Designing an antibody against the thioester hydrolase YbgC

One glutamate stands out on this face of the bacterial acyl-CoA thioester hydrolase YbgC. It sits on a strand, where the starting antibody surrounds it with an arginine, a lysine, a leucine and an aspartate.

Target: MVYHASYVAFYERARTEMLRHHHFSQQVLLAERVAFVVRKMTLEYYAPARLDDMLEVQTEITSMRGTALVFTQRIVNAENTLLNEAEVLIVCVDPLKMKPRALPKSIVAEFKQ

Starting antibody Fv: VH: QVQLVQSGAEVKKPGSSVKVSCKASGGSSSLLAISWVRQAPGQGLEWMGWINTYNGFTNYAQKFQGRVIITADESSNTAYMELNSLKSEDTAVYYCAKPPKNLFSIGRRPPDGRFAIWGQGTMVTVSS VL: DIVLTQTPLSLPVSLGDQASISCRSSQSLSRRLANLNFHWYLQKPGQSPKLLIYKASNRASGVPDRFSGSGSGTDFTLKISRVEAEDLGVYFCSQGSSSGTITFGAGTKLELK

Modelled complex:
């Protein structure tokens, strides 16, 4: 059985890869004095995952507001059974000051409909 | 806004192949997930398959398995659908479609199947 | 293989009428996944399909509030509270399968009496 905290790591990897795919790598974000910090994470556990399961992580940005992003994420297995769902509140901070800052215009433009 | 612009209409003979292109343009566009959907004259919509350009994974509808090849070229921001061994029944408008940019998946499935952006369609006519 | 059965296939209306279109899925997914993978499209004559309702009940950008989607599990409904001329066309439901394929219903033609 997958340890319940492992889902947090799976979700973090998926958010990182989504941002990188949209050209917001860690290097790009640091150059703009941007870091993202998880402020709140709510998980719902629907069914257990097994260690050998092929898992798919689905990631959606569902809200952008001021300094914050909300991700809604889900994990399904190869049989398309919903195992886990998360709502993740991420705050954009200035990594030098460790204080909230506005979302970069480039990120808002990329993910705004 | 992201736009999907497809190659022009084609007329083909039975037994030949067609390759339709779909270029994403406008803004900071991304191909991440491209599906191909066709519509025969007077008929409904028929999903053919998709490509996940993040990992190169493809999945095809059973009807087209072995005849369709979906590829992508990230450098030109273009996806392709190739259909082989054409028959008259393949006469249709072929659409490319993609989810909105705020969806991402690194699995084997299209992200929830939501086609927010569609190409203009490419008419492919197969006749003797 | 999912089968999506739309009823009716043709729906003649007068402008201002209420309209209701049903779509039934042969697939047995969990209720939440079934809804998350279920969408409605409108195709007007000579145009590409356009996303109308996503995740069973969410209106796409620019879709008037006279459109509403509902349902769960295997039974889904699209309603138009007051049909306008711009609403005429063919409505398609779609759903993603457990095997990672997507199926469309046969379509419902909304047309004037």
């Amino acid at each position: 059985m997958v340890y319940h905290a492992s889902y947090v790591a799976f979700y973090e990897r998926a958010r990182t890869e989504m941002l990188r795919h949209h050209h917001f790598s860690q290097q790009v974000l640091l150059a703009e004095r941007v870091a993202f910090v998880v402020r709140k994470m709510t998980l719902e556990y629907y069914a257990p995952a097994r260690l050998d399961d092929m898992l798919e992580v689905q990631t959606e940005i569902t809200s952008m507001r001021g300094t914050a992003l909300v991700f809604t994420q889900r994990i399904v297995n190869a049989e398309n059974t919903l195992l886990n769902e998360a709502e993740v509140l991420i705050v954009c901070v200035d990594p030098l000051k460790m204080k909230p800052r506005a979302l970069p215009k480039s990120i808002v433009a990329e993910f705004k409909q | 806004q992201v736009q999907l612009v497809q190659s022009g209409a084609e007329v083909k003979k039975p037994g030949s192949s067609v390759k339709v292109s779909c270029k994403a343009s406008g803004g900071s566009s991304s191909l991440l997930a491209i599906s191909w959907v066709r519509q025969a004259p007077g008929q409904g919509l028929e999903w053919m398959g998709w490509i996940n350009t993040y990992n190169g994974f493809t999945n095809y509808a059973q009807k087209f398995q072995g005849r369709v090849i979906i590829t992508a070229d990230e450098s030109s921001n273009t996806a392709y659908m190739e259909l082989n061994s054409l028959k008259s029944e393949d006469t249709a408008v072929y659409y490319c479609a993609k989810p909105p940019k705020n969806l991402f998946s690194i699995g084997r499935r299209p992200p929830d199947g939501r086609f927010a952006i569609w190409g203009q369609g490419t008419m492919v006519t197969v006749s003797s | 293989d999912i089968v999506l059965t739309q009823t009716p296939l043709s729906l003649p209306v007068s402008l201002g009428d209420q309209a209701s279109i049903s779509c039934r899925s042969s697939q047995s997914l969990s209720r939440r996944l079934a809804n998350l993978n279920f969408h409605w499209y409108l195709q007007k004559p000579g145009q590409s399909p356009k996303l109308l309702i996503y995740k069973a009940s969410n209106r796409a950008s620019g879709v008037p509030d006279r459109f509403s989607g509902s349902g769960s599990g295997t039974d889904f409904t699209l309603k138009i509270s007051r049909v306008e001329a711009e609403d005429l066309g063919v409505y398609f439901c779609s759903q993603g399968s457990s095997s990672g394929t997507i199926t469309f219903g046969a379509g419902t033609k909304l047309e004037l009496k």

All structures and binding outcomes here come from computation, not measurement. Antibody residues are marked HC (heavy chain) or LC (light chain) and numbered sequentially along each chain. Unmarked residues belong to the target.

That glutamate is E60. Next to it, the antibody's CDR-H3 loop pairs backbones with T59 and I61 and reaches a helix carrying E17, M18 and H21. CDR-L1 covers the N80 to L82 loop. Each mutant is built on the running best and compared with it.

Problem: What does LC R32Q do in CDR-L1?

Solution: It is predicted to impair binding. The arginine lies against L82 and forms a salt bridge with E85, while neutral glutamine keeps only the L82 contact. The bridge seems worth the arginine's closeness to positively charged R74.

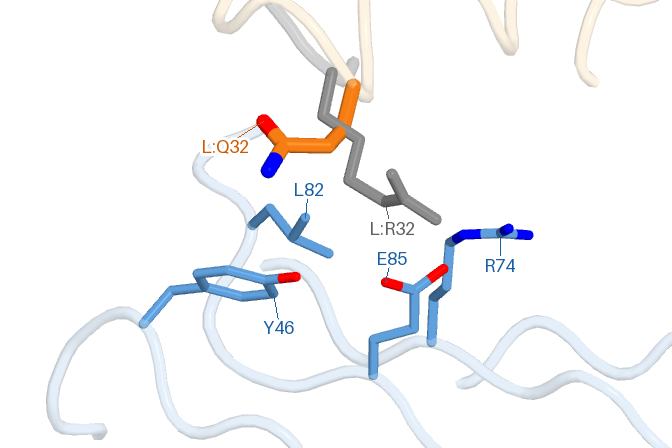
LC R32Q near Y46, R74, L82 and E85, with the old side chain gray, the new one orange and target residues blue. In every panel, a dashed line is a polar contact in that particular model; some don't hold up in repeat predictions, and the text doesn't count them.

Problem: How do HC S28L in CDR-H1 and HC F104W and HC R109G in CDR-H3 fare together?

Solution: They are computed to be favorable, and this mutant becomes the running best. Leucine reaches H23, where serine only grazed E110. Tryptophan keeps the contacts with E17 and M18 and the backbone bond to T59, though not the H21 contact. Glycine gives up a salt bridge to E56, which HC S105 now rests against. This mutant alone cannot apportion the credit.

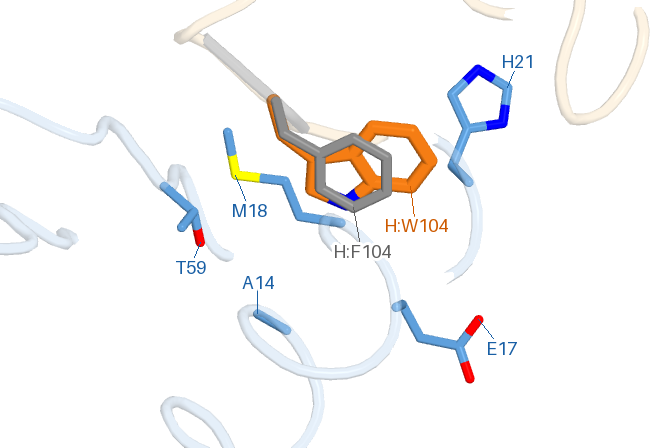
HC F104W beside E17, M18, H21 and T59.

Problem: What about HC K101S, HC W104F and HC R114F, all in CDR-H3?

Solution: The trio is predicted to weaken binding. Serine trades a salt bridge with E110 for a hydrogen bond to its backbone. HC F104 regains H21, while HC F114 cannot replace the arginine's salt bridge to E60. Losing both charge pairs may matter, but the effects are entangled.

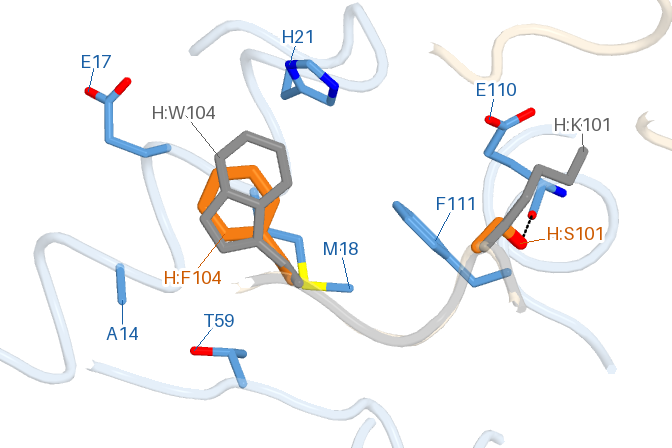
HC W104F and HC K101S with E17, M18, H21 and E110.

Problem: How does the model treat HC Y54L (CDR-H2), HC R108H (CDR-H3) and LC L29Q (CDR-L1)?

Solution: By the model, this mutant is much less likely to bind. Leucine still meets H21 but lacks the hydroxyl that bonded to E17. Histidine touches M54 instead of bonding to the A78 backbone. Glutamine's new hydrogen bond to N80 apparently does not compensate.

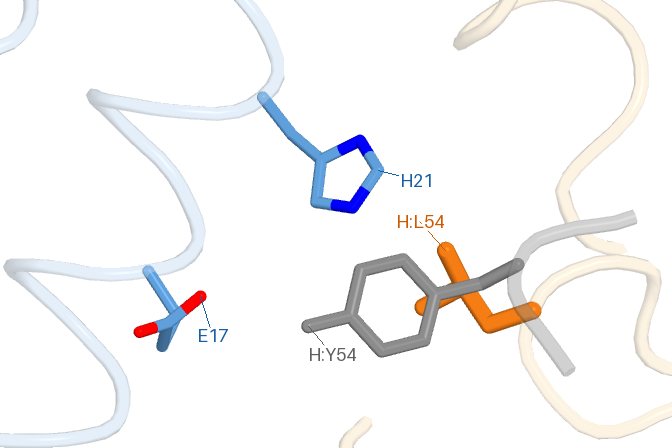
HC Y54L next to E17 and H21.

Problem: What happens with HC L32S in CDR-H1?

Solution: It is predicted to be tolerated, with no clear change, and the running best stays. Both side chains merely brush H21, which may explain the indifference, although nearby CDR-H1 contacts with H22 and H23 lapse.

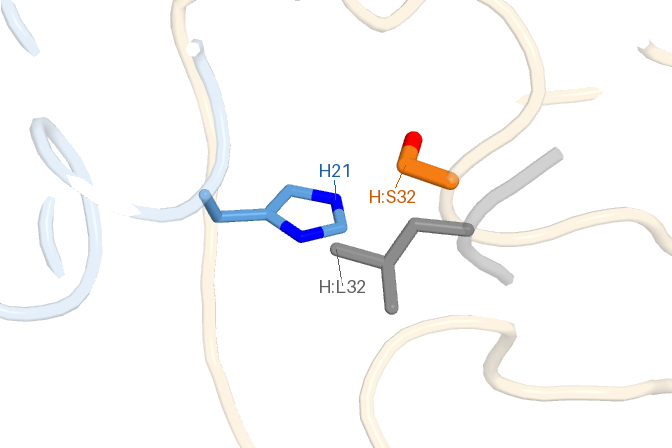
HC L32S beside H21.

Problem: What comes of HC G107L in CDR-H3 with LC R32H and LC L33K in CDR-L1?

Solution: The combination is predicted to be very damaging. The new leucine meets E56, and histidine touches Y46 and L82, but the E85 salt bridge is gone. Lysine holds none of the contacts LC L33 made with N80, T81 and L82. LC K55 also loses its bridge to E60, so several losses could contribute.

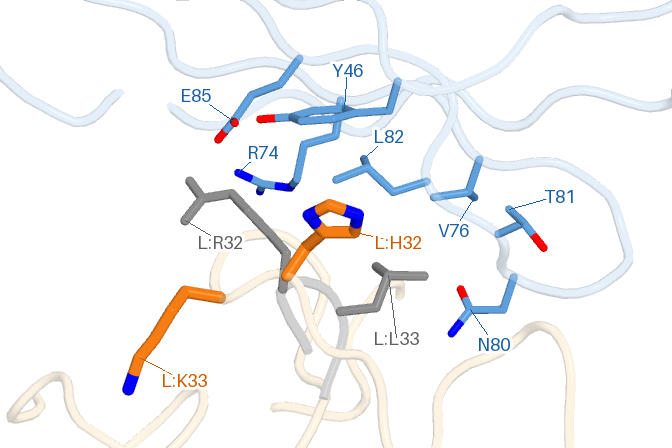
LC R32H and LC L33K around N80, T81, L82 and E85.

Problem: How does HC L103Y fare in CDR-H3?

Solution: It is computed to be unfavorable. Leucine lies against E60, whereas tyrosine shifts to Q58 and HC S105 loses its own contact there. The larger ring may fit this strand less well, despite a new backbone bond between HC I106 and V57.

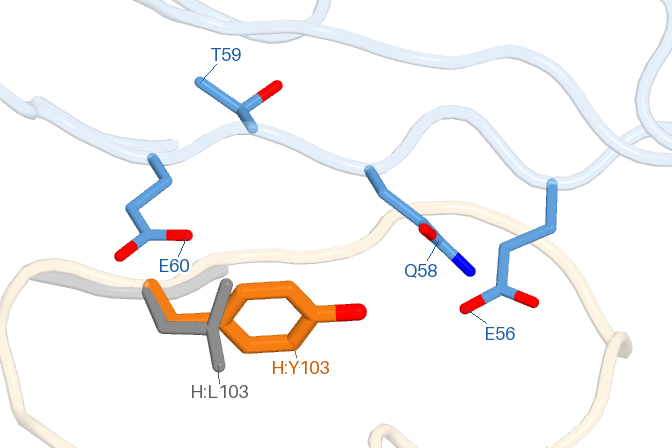
HC L103Y along Q58, T59 and E60.

Problem: What follows from HC R114K (CDR-H3), LC S61L (CDR-L2) and LC S97G (CDR-L3)?

Solution: Together they are predicted to weaken binding sharply. Lysine keeps the positive charge but loses the E60 salt bridge, perhaps because it is shorter. Glycine loses a backbone bond to N80, and LC position 61 only skims Q113 either way. No single substitution can be blamed.

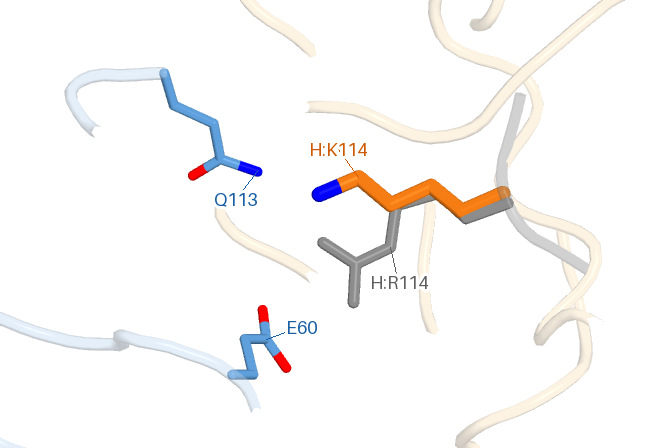
HC R114K with E60 and Q113.

Problem: What does LC L36P do in CDR-L1?

Solution: It is predicted to impair binding severely. The leucine rests against R74, but the mutant cannot be placed on the target with confidence. Proline may distort the loop by restricting its backbone, though that is only a guess.

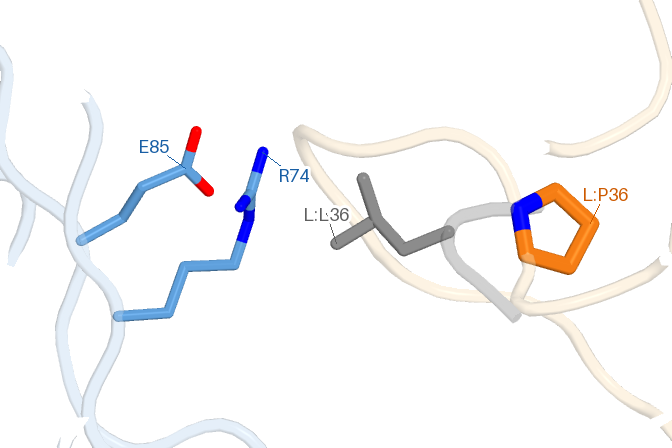
LC L36P near R74 and E85.

Problem: How about HC R108L in CDR-H3?

Solution: This mutant is less likely to bind, by the model. Arginine donates a hydrogen bond to the A78 backbone. Leucine's side chain cannot, and it finds no lasting contact. The bond between LC S97 and N80 also disappears, suggesting a looser hold on that loop.

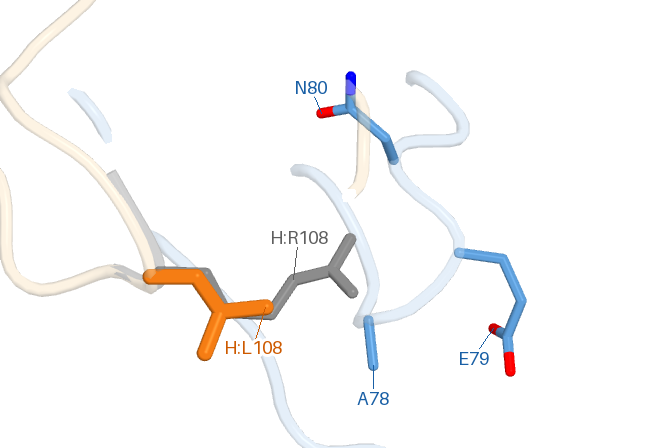
HC R108L beside A78, E79 and N80.

Problem: What is the effect of LC L33F in CDR-L1?

Solution: It is computed to be highly unfavorable. Leucine nestles against N80, T81 and L82, while phenylalanine leaves them and only grazes E85. As lysine also lost these contacts, the spot probably needs both leucine's shape and its nonpolar character.

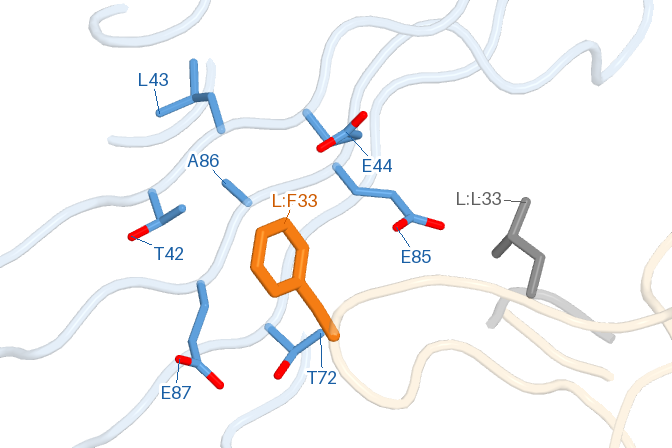
LC L33F near T72, E85 and E87, with the old binder laid onto the new pose.

Problem: What does HC K101S do on its own?

Solution: It is predicted to improve binding and joins the running best. Serine gives up the E110 salt bridge and touches its surroundings only lightly, while HC N102 gains F111 and HC S29 switches its hydrogen bond from H22 to H21. A smaller side chain may let the loops settle. The earlier trio's predicted loss therefore probably involves its other substitutions.

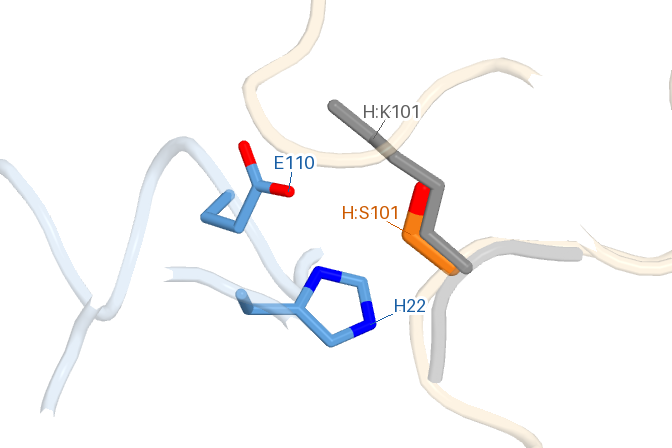
HC K101S between H22 and E110.

Problem: What happens when HC L28S restores the starting residue?

Solution: The reversion is predicted to weaken binding. Leucine lies against F24 and E110, with backbone bonds to H23 and E110. Serine offers just a hydrogen bond to E110, and HC S29 loses H21. Leucine's nonpolar bulk seems to help anchor CDR-H1.

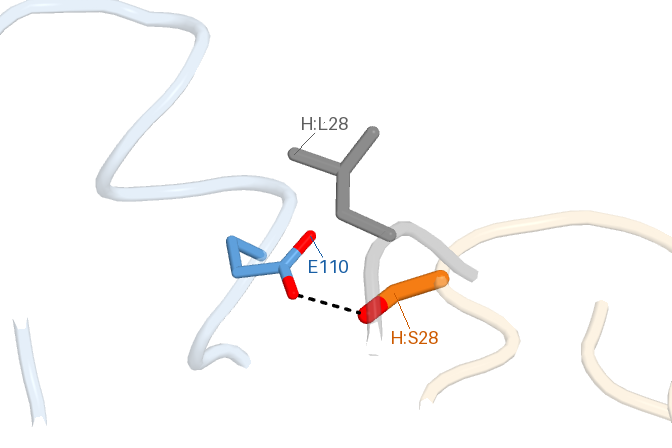
HC L28S near E110, with the old binder laid onto the new pose.

Problem: How does HC D112G fare in CDR-H3?

Solution: It is predicted to be advantageous and is carried forward. The aspartate sat close to E60, which is also negative. Glycine makes no stable contact, so relief of repulsion is a plausible reason. HC S101 also gains a bond to the E110 backbone.

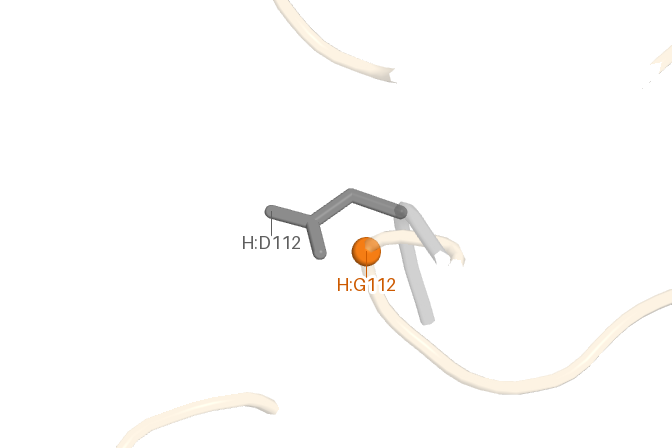
HC D112G, with no target residue close enough to be drawn.

Problem: What about HC R108I?

Solution: The model makes this mutant far less likely to bind. Arginine now only skims E56 and A78, isoleucine skims A78, and HC Y54 loses its bond to E17. The local contacts do not explain so large a drop, though it echoes the leucine result.

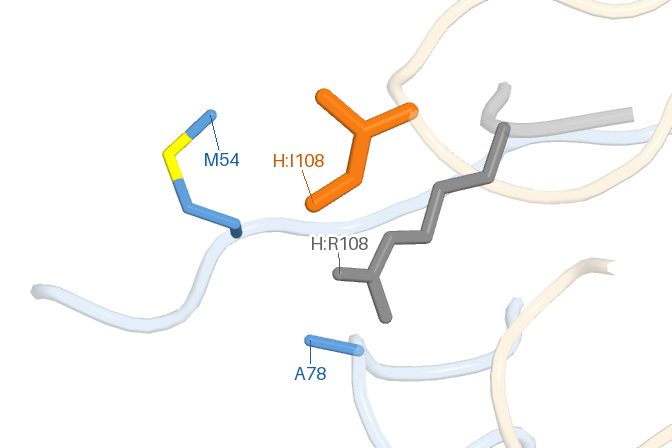
HC R108I near M54 and A78.

Problem: What do HC L28R, HC W104I and LC L29R do together?

Solution: They are predicted to impair binding greatly. Both arginines find backbone hydrogen bonds, HC R28 to H22 and H23, and LC R29 to N80. Isoleucine keeps M18 and T59 but loses the E17 and H21 contacts tryptophan makes in the running best. Poorer coverage of the helix is one possible cause.

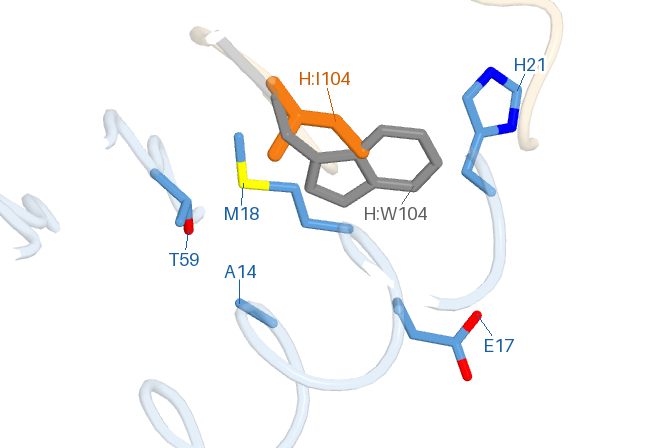
HC W104I among E17, M18, H21 and T59.

Problem: How do HC L28S, HC W104F and LC L33N fare?

Solution: This set is computed to be strongly unfavorable. Serine hydrogen bonds with H22 and E110 but loses F24. Phenylalanine keeps the helix contacts and the T59 backbone bond, with less contact against T59. Asparagine bonds to the N80 backbone but abandons V76 and L82. New polar bonds seem a poor exchange for the nonpolar contacts.

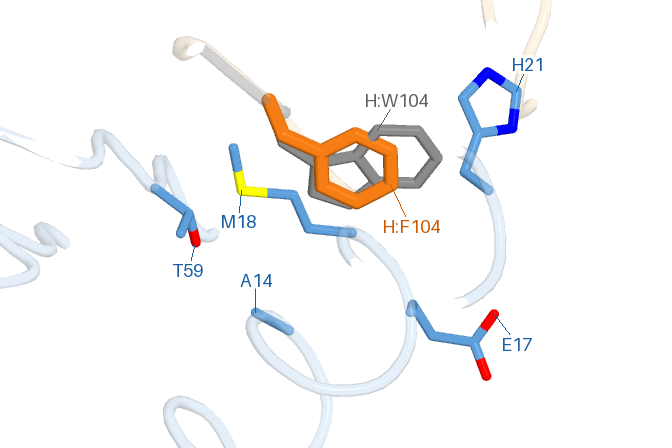
HC W104F among E17, M18, H21 and T59.

The best design overall carries HC S28L, HC K101S, HC F104W, HC R109G and HC D112G, with the light chain unchanged. It is predicted to bind far better than the start, and its interface is modelled with confidence.

Final design: VH: QVQLVQSGAEVKKPGSSVKVSCKASGGLSSLLAISWVRQAPGQGLEWMGWINTYNGFTNYAQKFQGRVIITADESSNTAYMELNSLKSEDTAVYYCAKPPSNLWSIGRGPPGGRFAIWGQGTMVTVSS VL: DIVLTQTPLSLPVSLGDQASISCRSSQSLSRRLANLNFHWYLQKPGQSPKLLIYKASNRASGVPDRFSGSGSGTDFTLKISRVEAEDLGVYFCSQGSSSGTITFGAGTKLELK

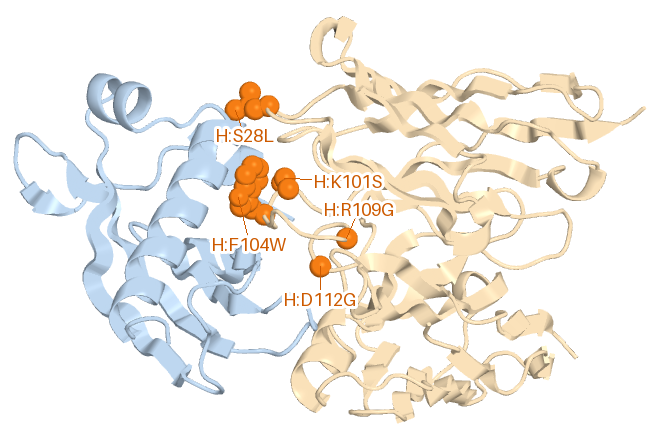
The final complex, with the target pale blue, the binder pale orange and side chains that differ from the start as orange spheres.

The predictions favor a CDR-H3 that pairs backbones with T59 and I61, with leucine at HC 103, a small serine at HC 101 and glycine instead of an acid at HC 112. Around E60 they favor keeping HC R114 and LC K55, and on the helix, aromatic HC W104 and HC Y54, although none of these four is tested alone.

Elsewhere, the predictions favor leucine at HC 28 against F24, at LC 33 against V76, N80 and L82, and at LC 36 against R74. They also favor arginine at LC 32, facing E85, and at HC 108, despite its sparse contacts. They argue against larger rings at HC 103 or LC 33, proline at LC 36, aliphatic side chains at HC 108, and trading well-seated leucines for polar residues.